Engineer: The target is the DNA sulfur modification protein DndE from Gammaproteobacteria: MNVFPHKFKISASSTAKLKYLKSKTGLTPNILSRFAIALALADENGLGNASVSDLDGQEFNAPTLFGEHLDIYEALLRQFTHQSALEWDPVRHVASLIEVGLHKMGHVRSLKDVALLIGSK

The starting minibinder is: MKMTKEELEKFIEKAAKQFKKELEKYAEYMEEGDYEKAEKAMDRAEIILLLIVEAIWNLRGKGNPGEFYQEGKKELKEEMEE

In silico complex, binder last:
């Protein structure tokens, strides 16, 4: 049984975007990352050809990144990898999902903009 | 029994409205300094978002919800009864 990692790192670019979004929304990087993951999971193209640019940015402990719903995020990630025919590589996949999701959040300038992200894409 | 495309689309629309409402509550509670209520509002918003992901996957025919996803829906229902 493949275990779920205890630590996750994201790219330097994603780290900078999270700092920017925190300044505009007041949301913490872990909450913003969870929103980014959800947007990317829901994206019609999935990860497409996207690959995380590096893993040189912020590190999260898994409980910090996923909060009280870690088991749900793990289940969704396992289903995502299955339906996308990907190998089980959660460290890289989560970093890639965050990067894709943060790109989709490029227009966000306030918490109001976050509230309008759902169903629009 | 599977939900129809129309039922899934209506669910997503309603859930998106509720997600917005929960973030508005979050913003109000944060302004008031009621961080416990703010945290609960954010938790509800996040659960709604995850349910929307699954609904979108169903709409696109990507598969059925797994057993793990059912537990998340149960948690949301329990919190709303609070």
């Amino acid at each position: 049984m493949n275990v779920f990692p205890h630590k996750f790192k994201i790219s330097a670019s994603s780290t900078a975007k999270l700092k920017y979004l925190k300044s505009k929304t007041g949301l913490t990087p872990n909450i913003l990352s969870r929103f980014a993951i959800a947007l990317a999971l829901a994206d019609e193209n999935g990860l497409g050809n996207a690959s995380v640019s590096d893993l040189d940015g912020q590190e999260f402990n898994a409980p910090t990144l996923f909060g009280e719903h870690l088991d749900i995020y793990e289940a969704l990630l396992r289903q995502f990898t299955h339906q996308s025919a990907l190998e089980w590589d959660p460290v890289r996949h989560v970093a890639s999902l965050i990067e894709v999701g943060l790109h989709k959040m490029g227009h966000v300038r306030s918490l109001k903009d976050v509230a309008l992200l759902i169903g629009s894409k | 029994m599977k939900m129809t495309k129309e039922e899934l689309e209506k669910f997503i629309e309603k859930a998106a409205k509720q997600f917005k409402k929960e973030l508005e509550k979050y913003a109000e509670y944060m302004e008031e300094g009621d961080y416990e209520k703010a945290e609960k509002a954010m938790d509800r918003a996040e659960i709604i978002l995850l349910l929307i992901v699954e609904a979108i996957w169903n709409l696109r025919g990507k598969g059925n919800p797994g057993e793990f996803y059912q537990e998340g829906k149960k948690e949301l229902k329990e919190e709303m009864e609070e």

Where do they meet?

Analyst: Binder helices 1 and 2 cover a hydrophobic surface around target Phe35, Ala38, Leu76 and Ile118, bordered by Arg34, Glu44 and His69. All structures and binding effects here are computed, not measured.

Engineer: What about isoleucine in place of binder Leu49 and lysine in place of Ile56?

Analyst: On helix 2, Leu49 meets target Phe35, Ala38 and Ile118, while Ile56 grazes Ala42. Predicted affinity is higher, making this the running best. Ile49 keeps those partners and Lys56 also brushes the target's C-terminus. Either mutation could be responsible.

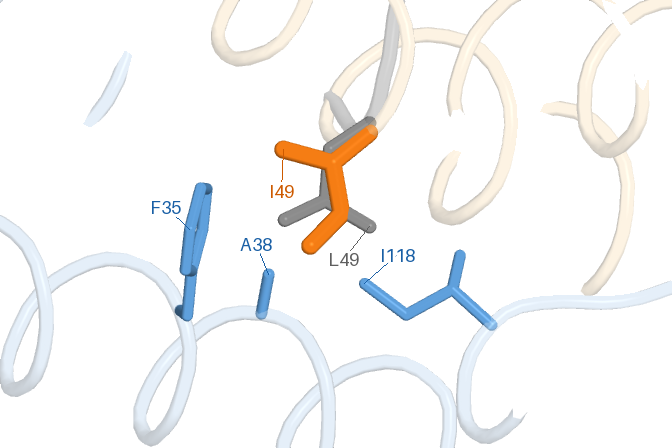
Isoleucine in place of Leu49, old side chain gray and new orange, with target Phe35, Ala38 and Ile118 in blue. These views use one predicted model apiece and draw its polar contacts as dashes; the discussion ignores those that don't recur across predictions.

Engineer: Leucine in place of Lys20, with alanine in place of both Glu46 and Lys73?

Analyst: Lys20, on helix 1, touches target Ala115. Glu46, on helix 2, forms a salt bridge with target Arg34 and touches Phe35. Lys73 has no steady partner. The modelled interaction gets weaker. Leu20 adds target Lys112, but Ala46 loses the bridge, the likely cost.

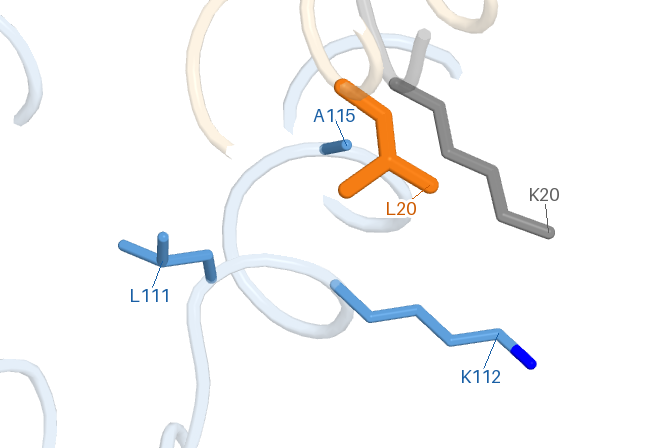
Leucine in place of Lys20, near target Lys112 and Ala115.

Engineer: Threonine in place of Ile47?

Analyst: Ile47, on helix 2, rests against target His69. Predicted affinity is lower. Threonine hydrogen-bonds to that histidine, apparently a poor trade for nonpolar packing.

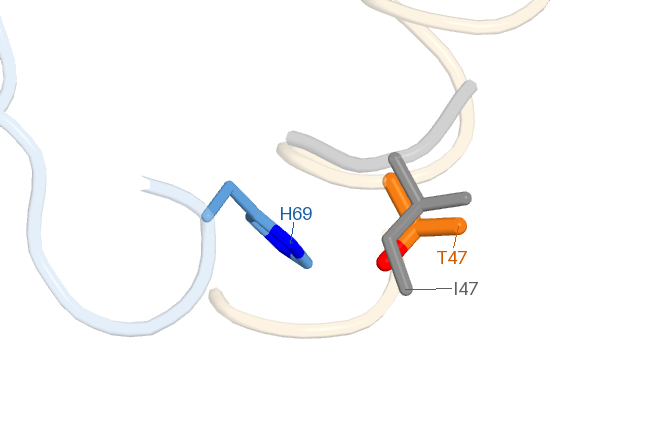
Threonine in place of Ile47, beside target His69.

Engineer: Methionine in place of Ile52, lysine in place of Arg60 and arginine in place of Lys62?

Analyst: On helix 2, Ile52 touches target Ile118, while Arg60 hydrogen-bonds to the target's Ala42 backbone and touches Glu44. Lys62, in the following loop, meets target Gln83. This design has lower predicted affinity. Met52 keeps its partner and Arg62 bonds to the target backbone at Asp43 and Glu44, but Lys60 loses the Ala42 bond, which may matter more.

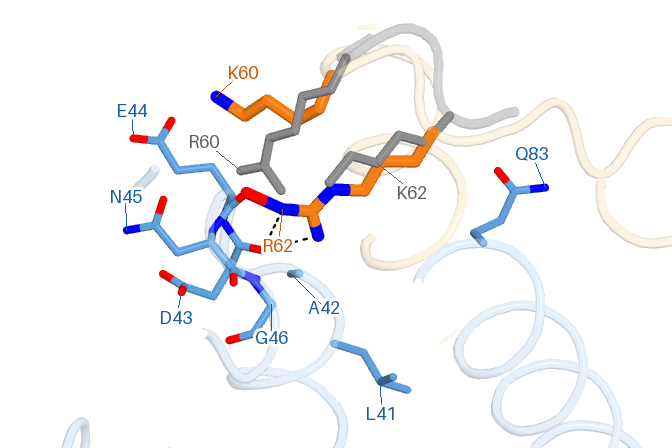
Arginine in place of Lys62 and lysine in place of Arg60, near target Ala42, Asp43 and Glu44.

Engineer: Asparagine in place of binder Asp43, valine in place of Lys56 and serine in place of Gly66?

Analyst: Asp43, on helix 2, hydrogen-bonds to target His69, Lys56 skims the target's Ala42 and C-terminus, and loop residue Gly66 has no steady contact. Predicted affinity is about unchanged, so the running best stays. Asn43 keeps the bond, Val56 settles against target Ala42, and binder Phe68 reaches target Ile72. Gains and losses may cancel.

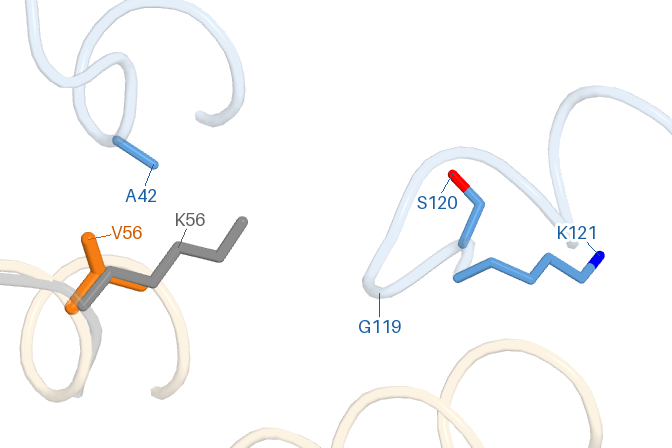
Valine in place of Lys56, near target Ala42 and Ser120.

Engineer: Histidine in place of Lys20 and arginine in place of Lys62?

Analyst: The lysines touch target Ala115 and Gln83 respectively. The modelled interaction weakens. His20 keeps its partner and Arg62 again gains backbone bonds, but binder Glu46 and Ile52 lose contact with target Phe35 and Ile118, possibly outweighing those bonds.

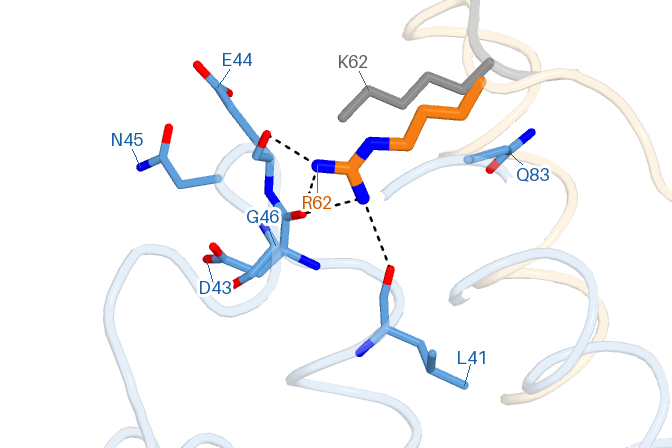
Arginine in place of Lys62, near target Asp43, Glu44 and Gln83.

Engineer: Lysine in place of Arg60 and aspartate in place of Pro65?

Analyst: Arg60 bonds to the target's Ala42 backbone, while loop residue Pro65 lacks a steady partner. Predicted affinity comes out lower. That bond disappears, along with some packing on target Phe35 and Ile118. Positive charge alone may not replace arginine's longer reach and extra donors.

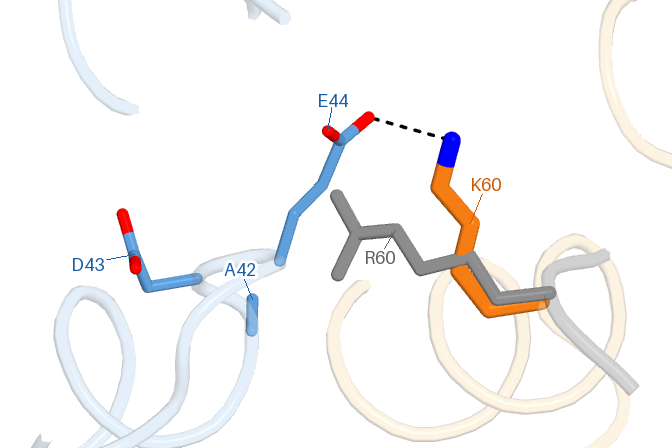
Lysine in place of Arg60, near target Ala42 and Glu44.

Engineer: Alanine in place of Glu46, by itself?

Analyst: Glu46 pairs with target Arg34 and lies against Phe35. The modelled interaction gets much weaker. Alanine loses both and only grazes target His69. This isolates the glutamate's importance, probably through its salt bridge.

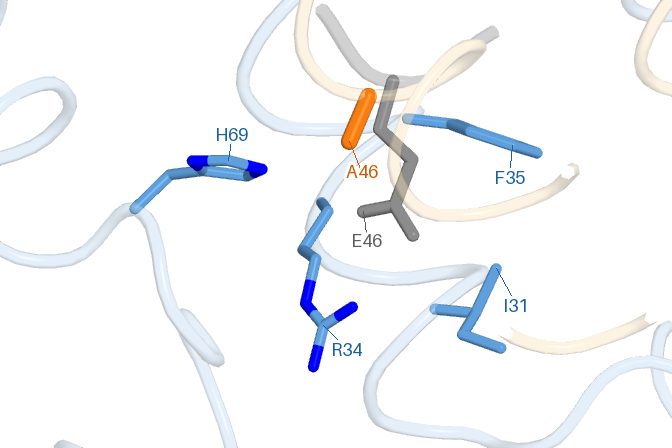
Alanine in place of Glu46, near target Arg34, Phe35 and His69.

Engineer: Isoleucine in place of Phe19, phenylalanine in place of Tyr26 and alanine in place of Arg60?

Analyst: On helix 1, Phe19 contacts target Phe35, Ala115 and Ile118, and Tyr26 contacts Leu27 and Leu111. Arg60 holds target Ala42 and Glu44. Predicted affinity is far lower. Ile19 retains only Ala115, Phe26 only Leu27, and Ala60 nothing, so the cost may be shared.

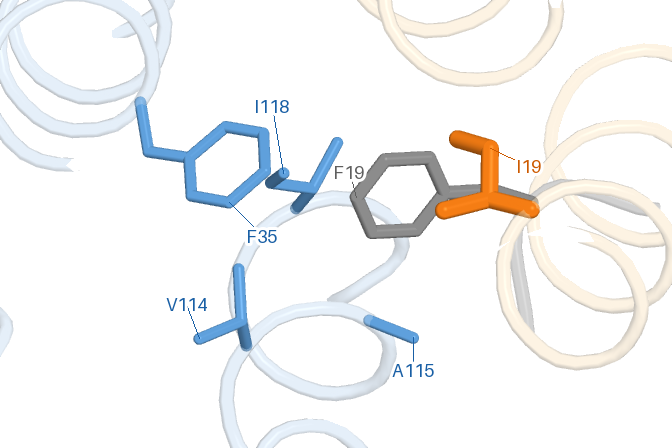
Isoleucine in place of Phe19, near target Phe35, Ala115 and Ile118.

Engineer: Serine in place of Ile12, valine in place of Arg60 and phenylalanine in place of Tyr69?

Analyst: Ile12 on helix 1 and Tyr69 on helix 3 lightly touch target Gly119 and Ala75 respectively, and Arg60 makes its backbone bond. The modelled interaction weakens greatly. The binder shifts and Phe69 meets target Arg78, while Ser12 and Val60 lack steady contacts. Losing arginine again plausibly contributes.

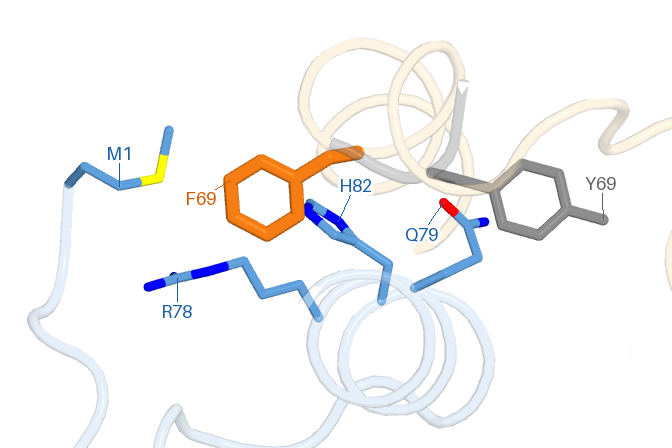
Phenylalanine in place of Tyr69 near target Arg78, with the old binder laid onto the new pose.

Engineer: Lysine in place of Leu23, leucine in place of Lys56 and aspartate in place of Glu75?

Analyst: Leu23, on helix 1, touches target Ala115, Lys56 skims the target's C-terminus, and Glu75, on helix 3, has no steady partner. Predicted affinity is much lower, and the binder cannot be placed reliably. Putting a charge at hydrophobic position 23 is one possible cause.

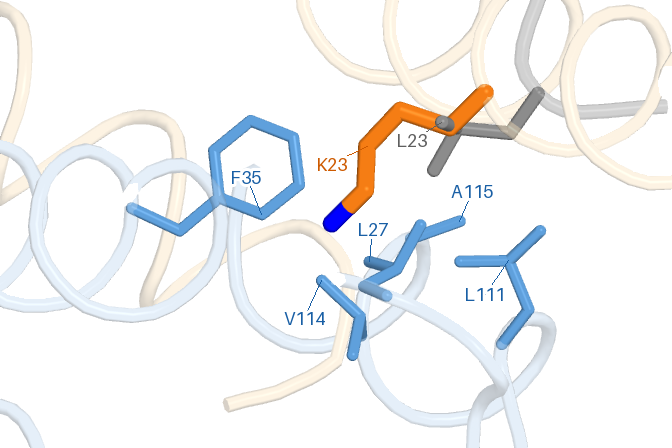
Lysine in place of Leu23, laid onto the earlier pose near target Phe35, Leu111 and Ala115.

Engineer: Lysine in place of Glu13 and phenylalanine in place of Pro65?

Analyst: Neither Glu13, on helix 1, nor Pro65 steadily touches the target. The modelled interaction gets far weaker, with no dependable pose. The contacts don't explain this.

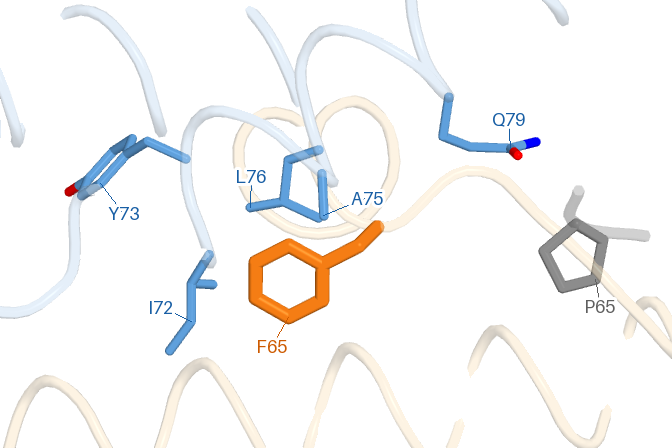
Phenylalanine in place of Pro65, laid onto the earlier pose near target Ile72, Leu76 and Gln79.

Engineer: Tyrosine in place of Glu46, with leucine in place of both Ile49 and Lys62?

Analyst: Glu46 bridges to target Arg34, Ile49 covers Phe35, Ala38 and Ile118, and Lys62 meets Gln83. Predicted affinity falls sharply. Leu49 keeps its partners, Leu62 hardly reaches Gln83, and Tyr46 hydrogen-bonds to Arg34. A neutral bond probably cannot replace the charge pair.

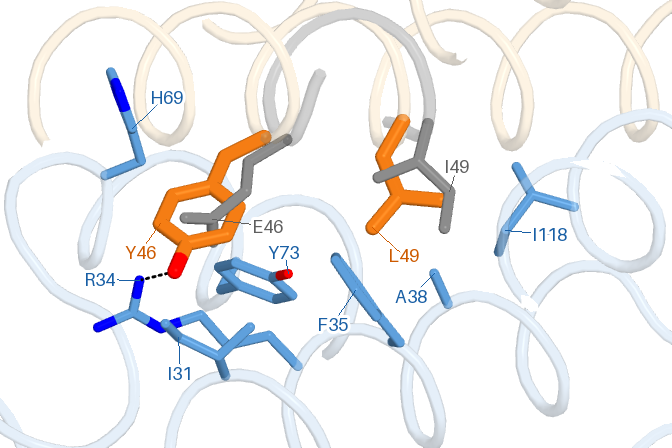
Leucine in place of Ile49 and tyrosine in place of Glu46, near target Arg34, Phe35 and Ile118.

Engineer: Serine in place of Gly66, by itself?

Analyst: This loop glycine makes no steady target contact. The modelled interaction gets stronger, giving a new running best. Serine makes none either, but binder Leu50 and Phe68 gain target Leu76 and Ile72 respectively. A less flexible loop may position them better.

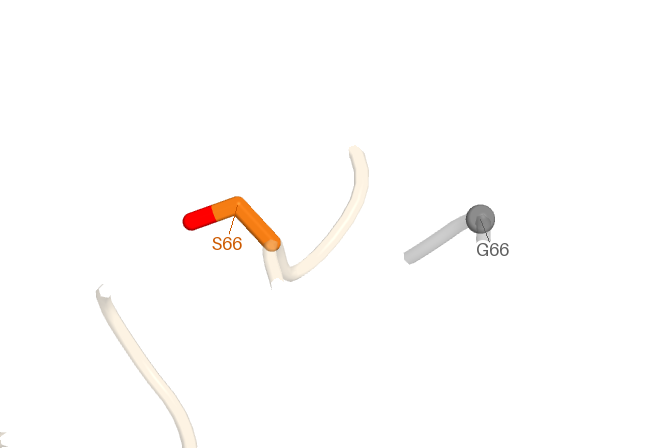
Serine in place of Gly66, with the old binder laid onto the new pose and no target residue nearby.

Engineer: Tyrosine in place of Phe19, glutamine in place of Lys20 and serine in place of Glu46?

Analyst: Phe19 covers target Phe35, Ala115 and Ile118, Lys20 now touches Ala115 and Leu116, and Glu46 pairs with Arg34. This design's predicted affinity is far lower. Tyr19 keeps its partners, Gln20 loses Leu116, and Ser46 gives up the salt bridge, probably the main cost.

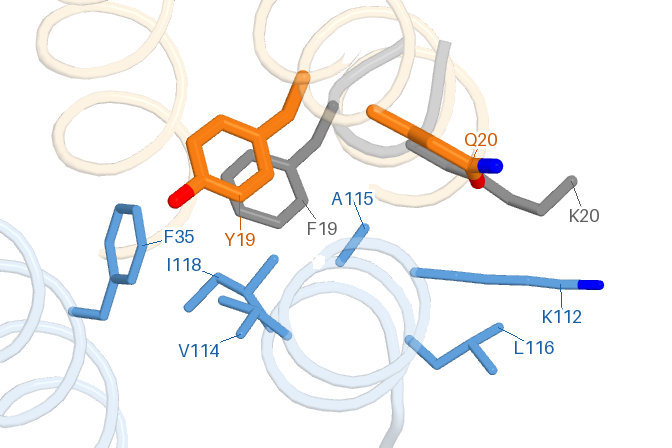
Tyrosine in place of Phe19 and glutamine in place of Lys20, near target Phe35, Ala115 and Leu116.

Engineer: Asparagine in place of Leu23, serine in place of Lys56 and tyrosine in place of Trp57?

Analyst: Leu23 touches target Val114 and Ala115, and Lys56 makes only glancing contacts. Trp57, on helix 2, bonds to the target's Leu41 backbone and nestles among Leu41, Leu76, Gln79, Phe80 and Gln83. The modelled interaction is much weaker, and no trustworthy pose emerges. Reduced hydrophobic bulk at positions 23 and 57 could explain it.

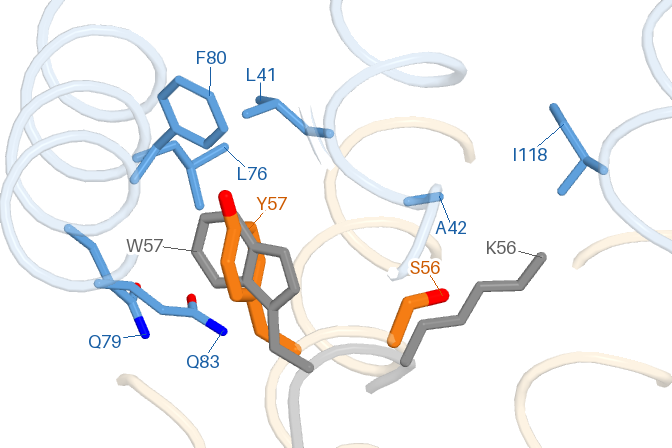
Tyrosine in place of Trp57 and serine in place of Lys56, with target Leu41, Leu76 and Phe80.

Engineer: Tyrosine in place of Phe19 and lysine in place of Ile52?

Analyst: Both original residues lie against target Ile118, with Phe19 also meeting Phe35 and Ala115. Predicted affinity drops steeply. Tyr19 loses Ala115, and Lys52 trades packing for a bond to the Ile118 backbone. This patch seems to prefer nonpolar partners.

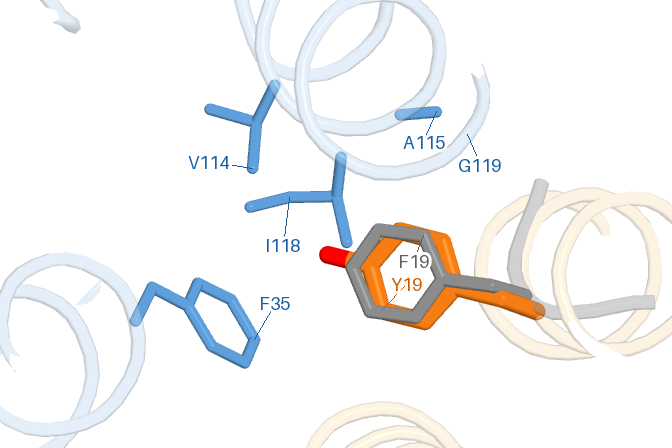
Tyrosine in place of Phe19, near target Phe35, Ala115 and Ile118.

Engineer: Alanine in place of Lys20 and isoleucine in place of Lys56?

Analyst: Lys20 contacts target Ala115 and Leu116, while Lys56 brushes Ala42, Ile118 and Gly119. The modelled interaction gets weaker. Ala20 keeps only Ala115, and Ile56 just grazes Ala42. Shorter reach at either position may be responsible.

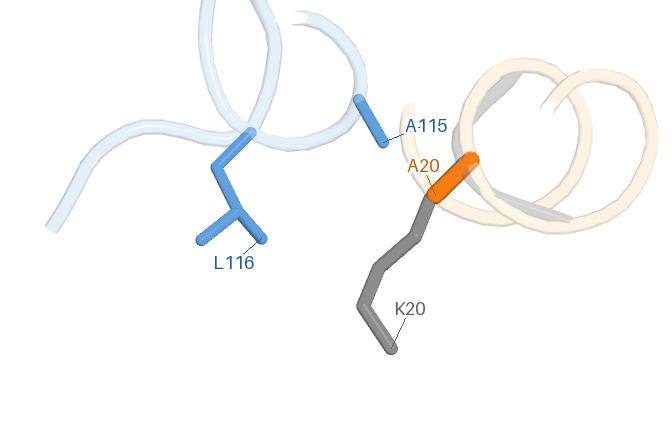
Alanine in place of Lys20, near target Ala115 and Leu116.

Engineer: Leucine in place of Lys20, tyrosine in place of Glu22 and asparagine in place of binder Asp43?

Analyst: Lys20 touches target Ala115 and Leu116, and Glu22, on helix 1, has no steady partner. Asp43 bonds to target His69 but sits near negatively charged Glu68. Predicted affinity is higher, and this becomes the running best. Leu20 meets target Lys112 and Ala115, Tyr22 has no steady contact, and Asn43 bonds to His69 through its own backbone. Reduced repulsion and repacking of helix 1 may both help, though no mutation is isolated.

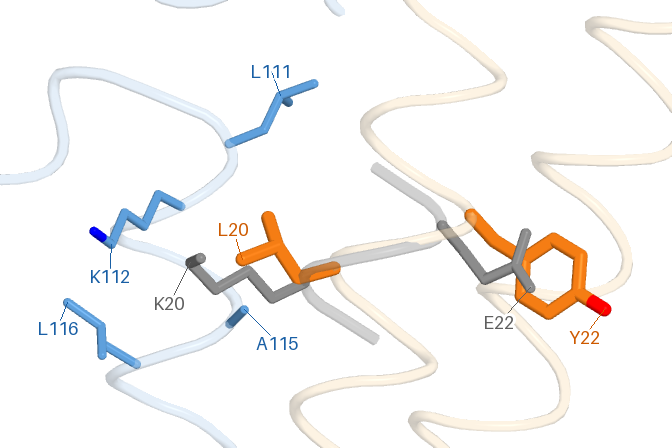
Leucine in place of Lys20 and tyrosine in place of Glu22, with target Lys112 and Ala115.

Engineer: Which design is best overall?

Analyst: That one, carrying Leu20, Tyr22, Asn43, Ile49, Lys56 and Ser66. Its modelled interface is confident, and its predicted affinity is far higher than the starting design's: MKMTKEELEKFIEKAAKQFLKYLEKYAEYMEEGDYEKAEKAMNRAEIIILLIVEAKWNLRGKGNPSEFYQEGKKELKEEMEE

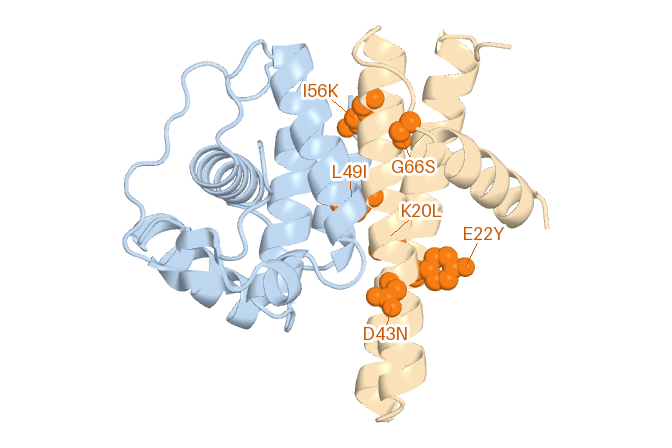
The final complex, with the target pale blue, the binder pale orange and mutated side chains as orange spheres.

Engineer: What does this target want from a binder?

Analyst: The predictions favor nonpolar side chains at binder positions 19, 23, 49 and 52, covering the surface around target Phe35 and Ile118. Binder Ile47, Leu50 and Trp57 extend that packing across target His69, Leu76 and Leu41. They also favor two polar anchors: binder Glu46 paired with target Arg34 and, on evidence from combined mutations only, binder Arg60 reaching the target's Ala42 backbone. Serine is favored at loop position 66, while Leu20, Asn43 and Lys56 have support only in combinations.

The predictions argue against removing either anchor, shrinking the aromatic residues at 19 and 57, or trading nonpolar packing for an extra hydrogen bond. Positions without target contacts also need care, since mutations there can move predicted affinity in either direction.